Scientist: The target is protein E6, from Papillomaviridae.

Target sequence: MEPQRAKNLVDYCKQQQISFFELELQCLFCKFVITLPDLASFHCKKLALVYRDGIAFAACAKCLRLSAIFENERYYTCSIKAYLLSDLIGRPLSEIAIRCENCMCLLDYIEKYDCICHGGYFHLVRGNWRGCCRNCYEHEG

Starting minibinder: QSFSEAEKNVDFPALYAELKKLLKILKENGDDEEAEIVEKMIEEVMEILDIQLPVLDEILGLN

Colleague: The structures are computed, and whether a mutation strengthens, weakens or preserves binding is likewise predicted, not measured.

Scientist: Does A14Q+Y16W, in the binder's second helix, outperform the starting design?

Colleague: Yes, it is predicted to bind better and becomes the reference. Tyr16 lies against target Phe70 and hydrogen-bonds to Glu73. Tryptophan gives up that bond but covers Ile69 as well as both, so its broader ring may suit this largely hydrophobic patch. Gln14 only grazes the target, though its share of the gain is unknown.

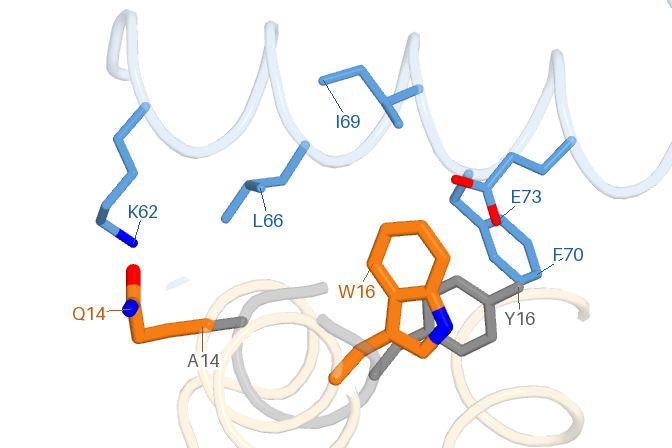
Y16W and A14Q near target Leu66, Ile69, Phe70 and Glu73, with old side chains gray, new ones orange and target residues blue. Dashes in these pictures mark polar contacts in a single prediction; a bond that most other predictions lack is treated as absent in the text.

Scientist: I need a binder at least as good as the reference. Does D50N+L53M, in the third helix, clear that bar?

Colleague: No, its predicted binding falls short. Met53 keeps leucine's contacts with target Phe70, Glu71, Tyr75 and Arg126. Asn50 still hydrogen-bonds to target Tyr75 but, being neutral, loses aspartate's salt bridge to Arg74, a plausible cost.

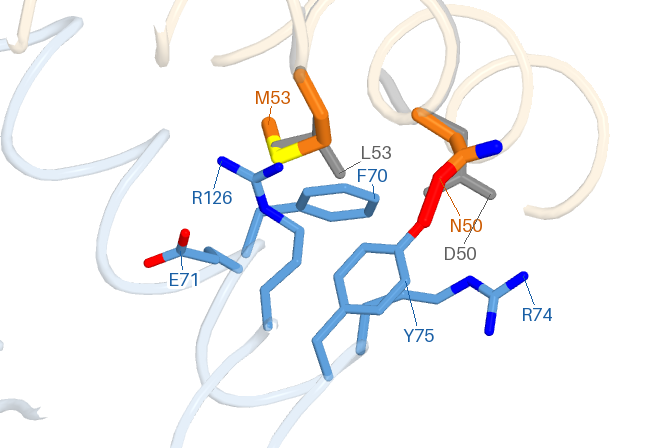
L53M and D50N beside target Phe70, Arg74, Tyr75 and Arg126.

Scientist: Does D11F+L60I improve the fit to the target?

Colleague: No, modelled binding worsens. Asp11, in the loop before the binder's second helix, touches target Cys30 and pairs with Lys62, whereas phenylalanine finds no steady partner. Ile60 keeps leucine's contacts with target Arg99 and Met104 and adds Leu47, so I suspect the loop mutation.

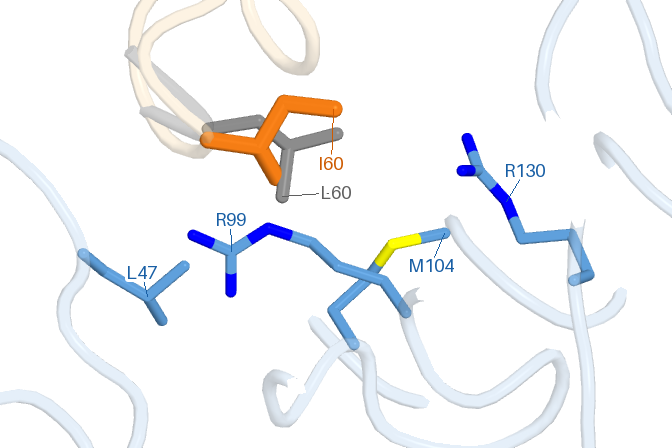
L60I among target Leu47, Arg99 and Met104.

Scientist: Is D11S+L49K+V55L+E58R a stronger binder than the reference?

Colleague: No, it is predicted to be far weaker. Ser11 and Arg58 give up salt bridges to target Lys62 and Arg52, respectively. In the third helix, Lys49 only brushes the target Phe70 ring that leucine rests on, and Leu55 keeps target Leu28 but loses Phe29. Binder Asp50 also loses its polar links, so the blame may be shared.

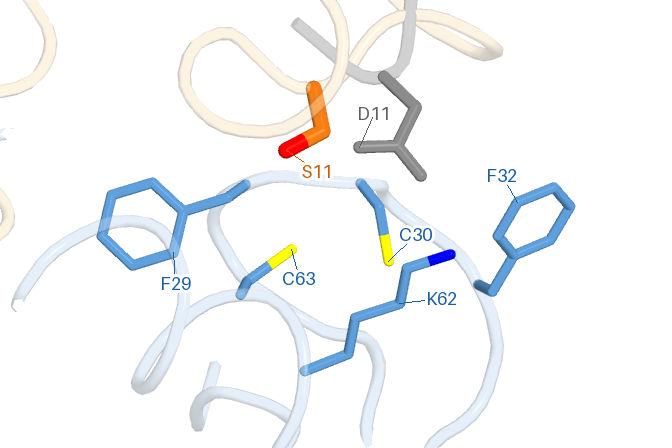
D11S near target Phe29, Cys30 and Lys62.

Scientist: Does V55E+E58R at least match the reference?

Colleague: Yes, it surpasses it in the predictions and is the new reference. Target Arg52 switches its salt bridge from binder Glu58 to Glu55, which keeps valine's contact with Leu28 but not Phe29. Arg58 still lies against target Val50, despite the like charge of Arg52 nearby. Position 55 may be the better place for the acid.

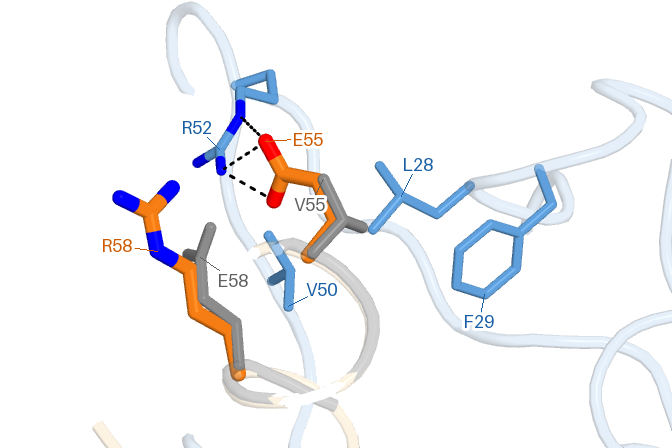
V55E and E58R beside target Leu28, Val50 and Arg52.

Scientist: Does D11E+M46E+L56H+I59M make the interface more complementary?

Colleague: No, computed binding worsens greatly. Glu46, in the third helix, gains a salt bridge to target Arg74, but Glu11 loses the one to Lys62. His56 puts a polar ring where leucine meets target Phe29 and Ser67. Ile59 fills a hydrophobic pocket in the target, and methionine misses Phe29 and Leu47 there, perhaps for lack of a branched shape.

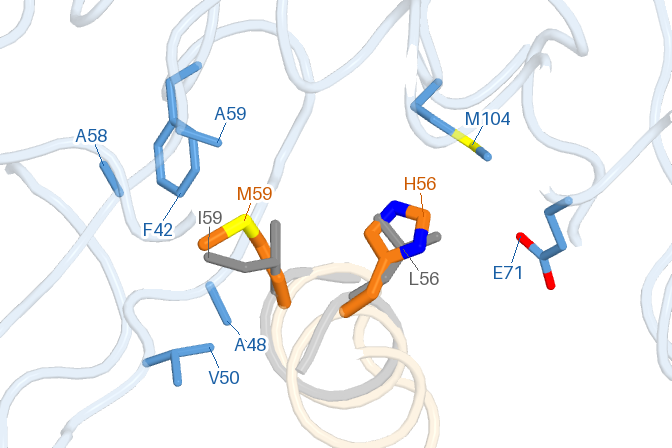
I59M and L56H near target Phe42, Val50, Ala58 and Met104.

Scientist: Does L53E+E55F outperform the reference?

Colleague: No, it is predicted to do much worse, and no reliable binding arrangement emerges. I can only infer that a charge is unwelcome where Leu53 nestles against target Phe70 and Tyr75, and that phenylalanine cannot replace Glu55 as a partner for target Arg52.

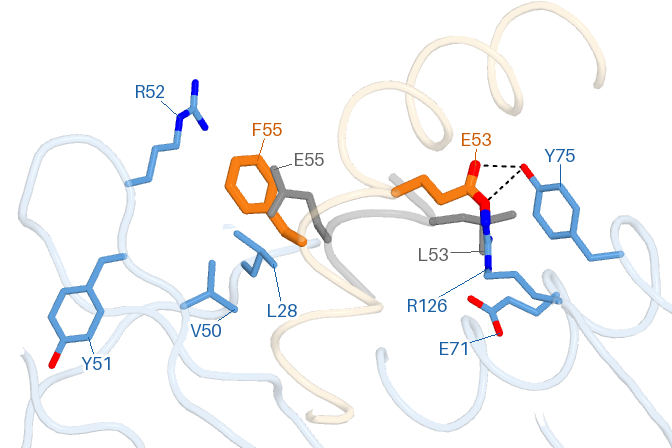
L53E and E55F with target Leu28, Arg52, Tyr75 and Arg126.

Scientist: Is D11L+D57E at least as good as the reference?

Colleague: No, it falls far short in the predictions, and the binder shifts. Leu11 has no lasting contact in place of the salt bridge to target Lys62. In the third helix, Asp57 pairs with target Arg126, which the longer glutamate hardly reaches. Losing both charge pairs may loosen the binder.

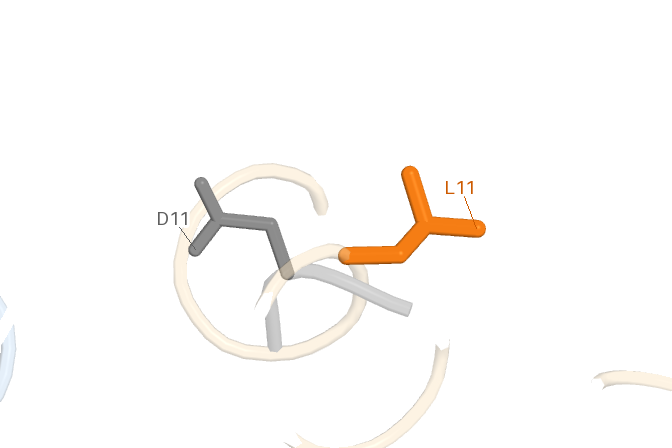
D11L, with the reference overlaid on the mutant's pose and no target residue near enough to draw.

Scientist: Does L56F+I59E improve the fit?

Colleague: No, predicted binding drops sharply, and the binder's placement is uncertain. Glutamate would bring a charge into the pocket Ile59 fills, lined by target Leu28, Phe29, Phe42, Leu47 and Val50. That is probably costly, and Phe56 may also crowd the space by target Phe29 and Ser67.

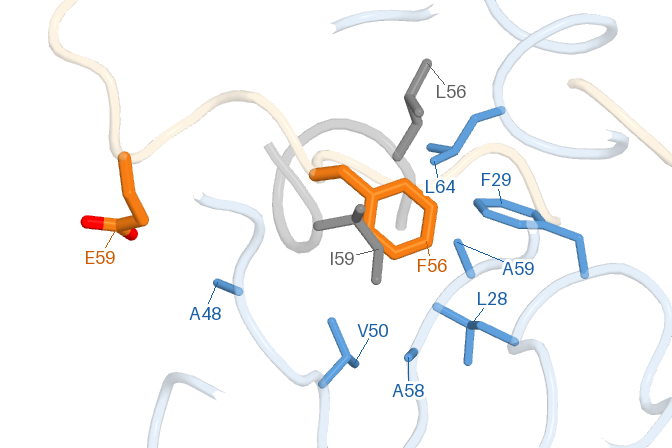
L56F and I59E, overlaid on the reference pose, near target Leu28, Phe29, Val50 and Ala58.

Scientist: Does D50L+L60D bind better than the reference?

Colleague: No, it is modelled as weaker, and in a different pose. Leu50 lies against target Phe70, Arg74 and Tyr75 without aspartate's salt bridge or side-chain hydrogen bond. Asp60 leaves target Arg99 and Met104 and just skims Lys7 and Asn8. Each site seems to lose the chemistry that suits it.

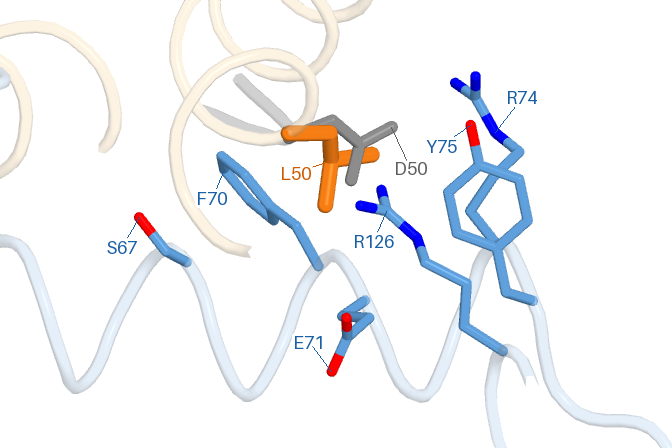
D50L near target Phe70, Arg74 and Tyr75, with the reference overlaid on the mutant's pose.

Scientist: Does M46Q+L53K hold its own against the reference?

Colleague: No, its predicted binding is far poorer. Gln46 keeps methionine's contact with target Phe70 but loses Arg74. Lys53 loses Phe70 and brings a positive charge beside target Arg126, again suggesting that this site prefers leucine.

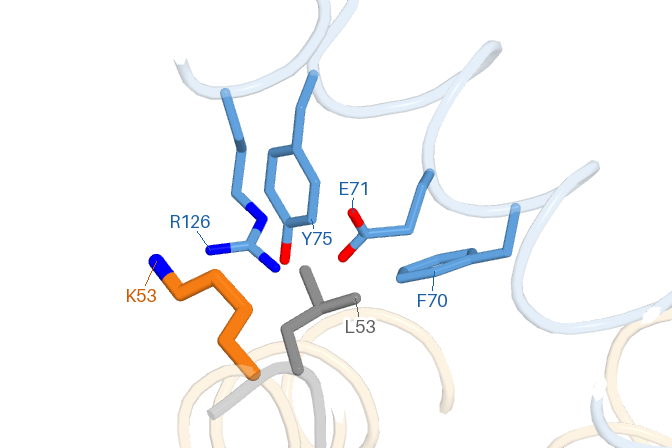
L53K among target Phe70, Glu71, Tyr75 and Arg126.

Scientist: Does E55F+D57E improve complementarity?

Colleague: No, computed binding is much worse. Glu57 keeps the salt bridge to target Arg126 this time, while Phe55 touches target Leu28 and Arg52 but cannot form an ion pair. Farther away, binder Trp16 loses target Phe70 and Glu73, so the damage may extend beyond the mutated sites.

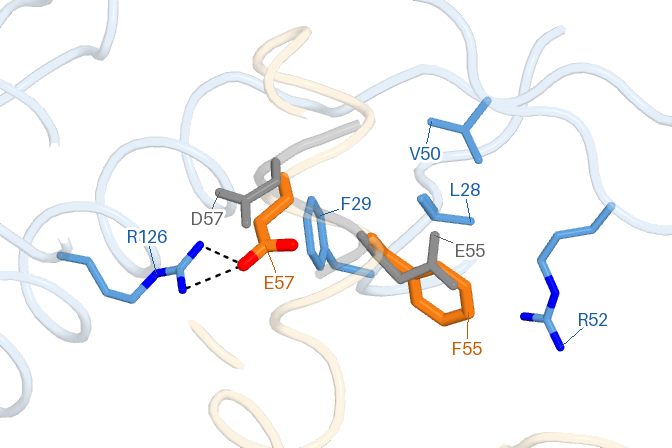
E55F and D57E beside target Leu28, Arg52 and Arg126.

Scientist: Does P13N+Q14R+L53Y+E55Q outperform the reference?

Colleague: No, it is predicted to underperform badly, with no dependable pose to inspect. Pro13, in the second helix, normally rests on target Leu66, which Gln14 grazes. Tyr53 may be too bulky for leucine's place, and Gln55 lacks the charge to pair with target Arg52. I can't separate these effects.

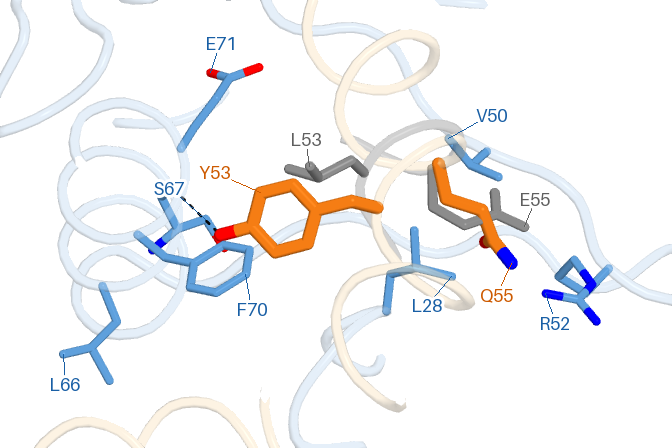
L53Y and E55Q near target Leu28, Arg52, Phe70 and Glu71.

Scientist: Does D50W+R58F reach the reference's level?

Colleague: No, it falls well below in the predictions, and its position on the target is unresolved. Tryptophan removes the acid that engages target Arg74 and Tyr75, a likely cost. What Phe58 does in arginine's place beside target Val50 is unclear.

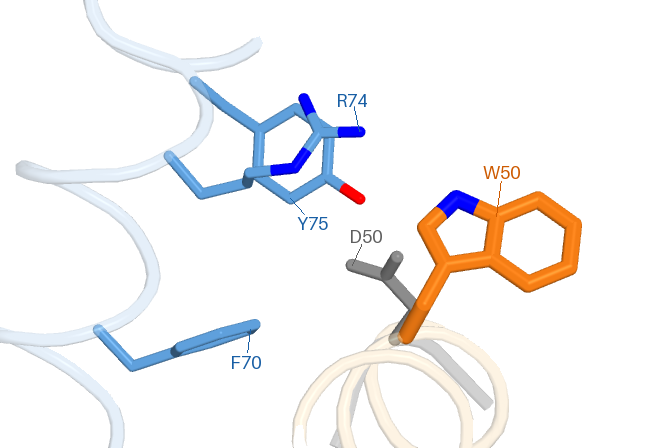
D50W beside target Phe70, Arg74 and Tyr75.

Scientist: Does K8H+L49F give a better fit?

Colleague: No, modelled binding worsens. Lys8, in the first helix, only brushes target Lys31, and histidine makes no steady contact. Phe49 keeps leucine's contact with target Phe70 and adds Ser67, so the contacts don't explain the decline.

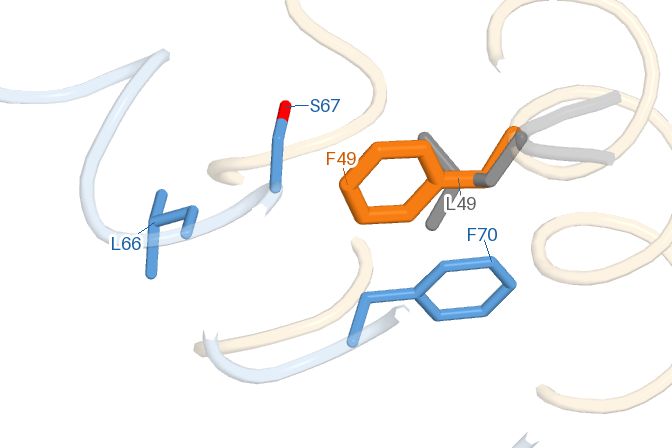
L49F near target Leu66, Ser67 and Phe70.

Scientist: Does K8E+L60I beat the reference?

Colleague: No, they are predicted to perform alike, so the reference stays. Glu8 loses only that faint contact with target Lys31. Ile60 retains target Arg99 and Met104, adding Leu47 and a backbone hydrogen bond to Arg99. Either branched hydrophobic residue seems acceptable here.

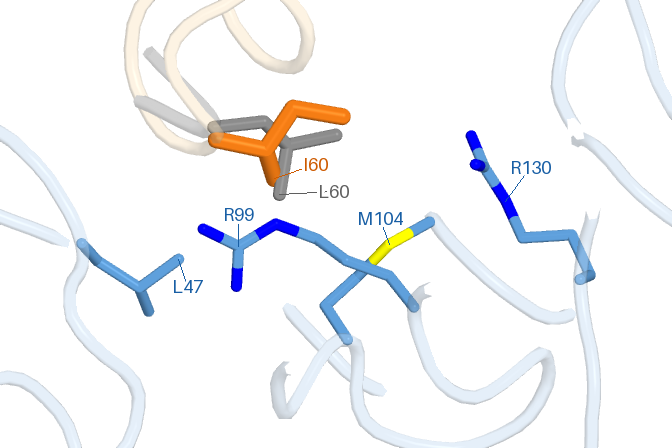
L60I with target Leu47, Arg99 and Met104.

Scientist: Is S4E+K21A+M46N+Q52M at least the reference's equal?

Colleague: Yes, it is predicted to bind better and takes over as the reference. Positions 4 and 21, in the first and second helices, have no steady target contact before or after. Asn46 keeps target Phe70 and Arg74, and Met52, in the third helix, replaces glutamine against target Phe29. A nonpolar side chain may suit that ring better, but no mutant tests this alone.

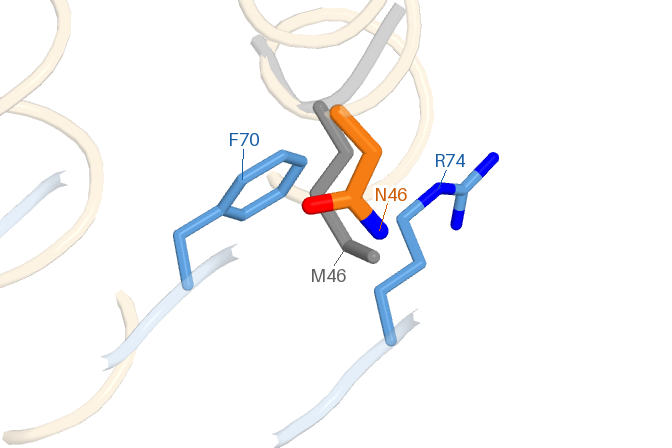
M46N beside target Phe70 and Arg74.

Scientist: Does E55K+L60I improve the interface?

Colleague: No, predicted binding weakens. Lys55 touches target Leu28 and Phe29, but trades the salt bridge for like charges near Arg52 and Lys31. Ile60 again adds target Leu47 and seems tolerated alongside K8E, so the charge reversal is the likelier cause.

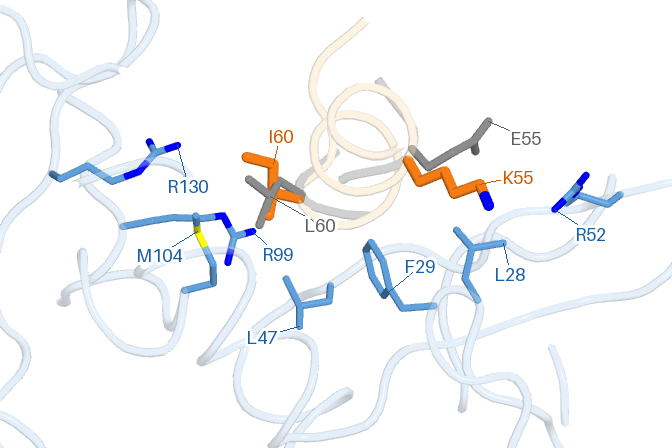
L60I and E55K near target Leu28, Leu47, Arg52 and Arg99.

Scientist: Does L22E+M41K outperform the reference?

Colleague: Yes, it does in the predictions, and becomes the reference. Neither position, in the second and third helices respectively, has a steady target contact before or after. Both trade hydrophobic side chains for charged ones, which might affect the binder's own fold, but the interface contacts offer no explanation.

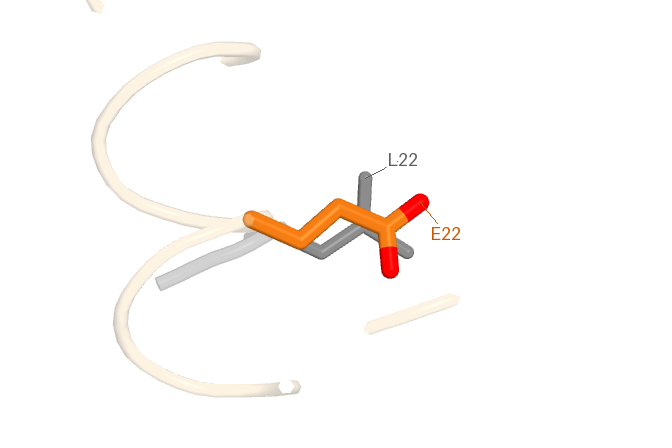
L22E, with no target residue close enough to draw.

Scientist: Which design is best overall?

Colleague: That last mutant, which carries S4E+A14Q+Y16W+K21A+L22E+M41K+M46N+Q52M+V55E+E58R. It is predicted to bind far better than the starting design, with a confidently modelled interface.

Final sequence: QSFEEAEKNVDFPQLWAELKAELKILKENGDDEEAEIVEKKIEEVNEILDIMLPELDRILGLN

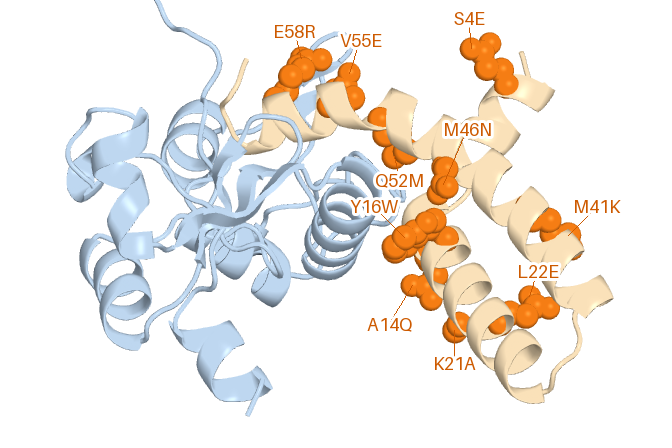
The whole final complex, with the target pale blue, the binder pale orange and side chains that differ from the start as orange spheres.

Scientist: So what does this target want from a binder?

Colleague: The predictions favor a hydrophobic face along the binder's third helix. Ile59 fills the pocket around target Leu28, Phe42, Leu47 and Val50, with a backbone hydrogen bond to Ala48. Leu49 and Leu53 meet target Phe70, Met52 and Leu56 meet Phe29, and leucine or isoleucine at 60 meets Met104. From the second helix, Trp16 covers target Ile69 and Phe70.

Around that face, they favor acids opposite the target's positive charges: binder Asp11 with Lys62, Asp50 with Arg74, Glu55 with Arg52, and Asp57 with Arg126. They disfavor removing those acids, putting charges at 53, 59 or 60, and placing aromatic rings at 49, 53 or 56. Since the mutations all come in groups, each preference remains an inference.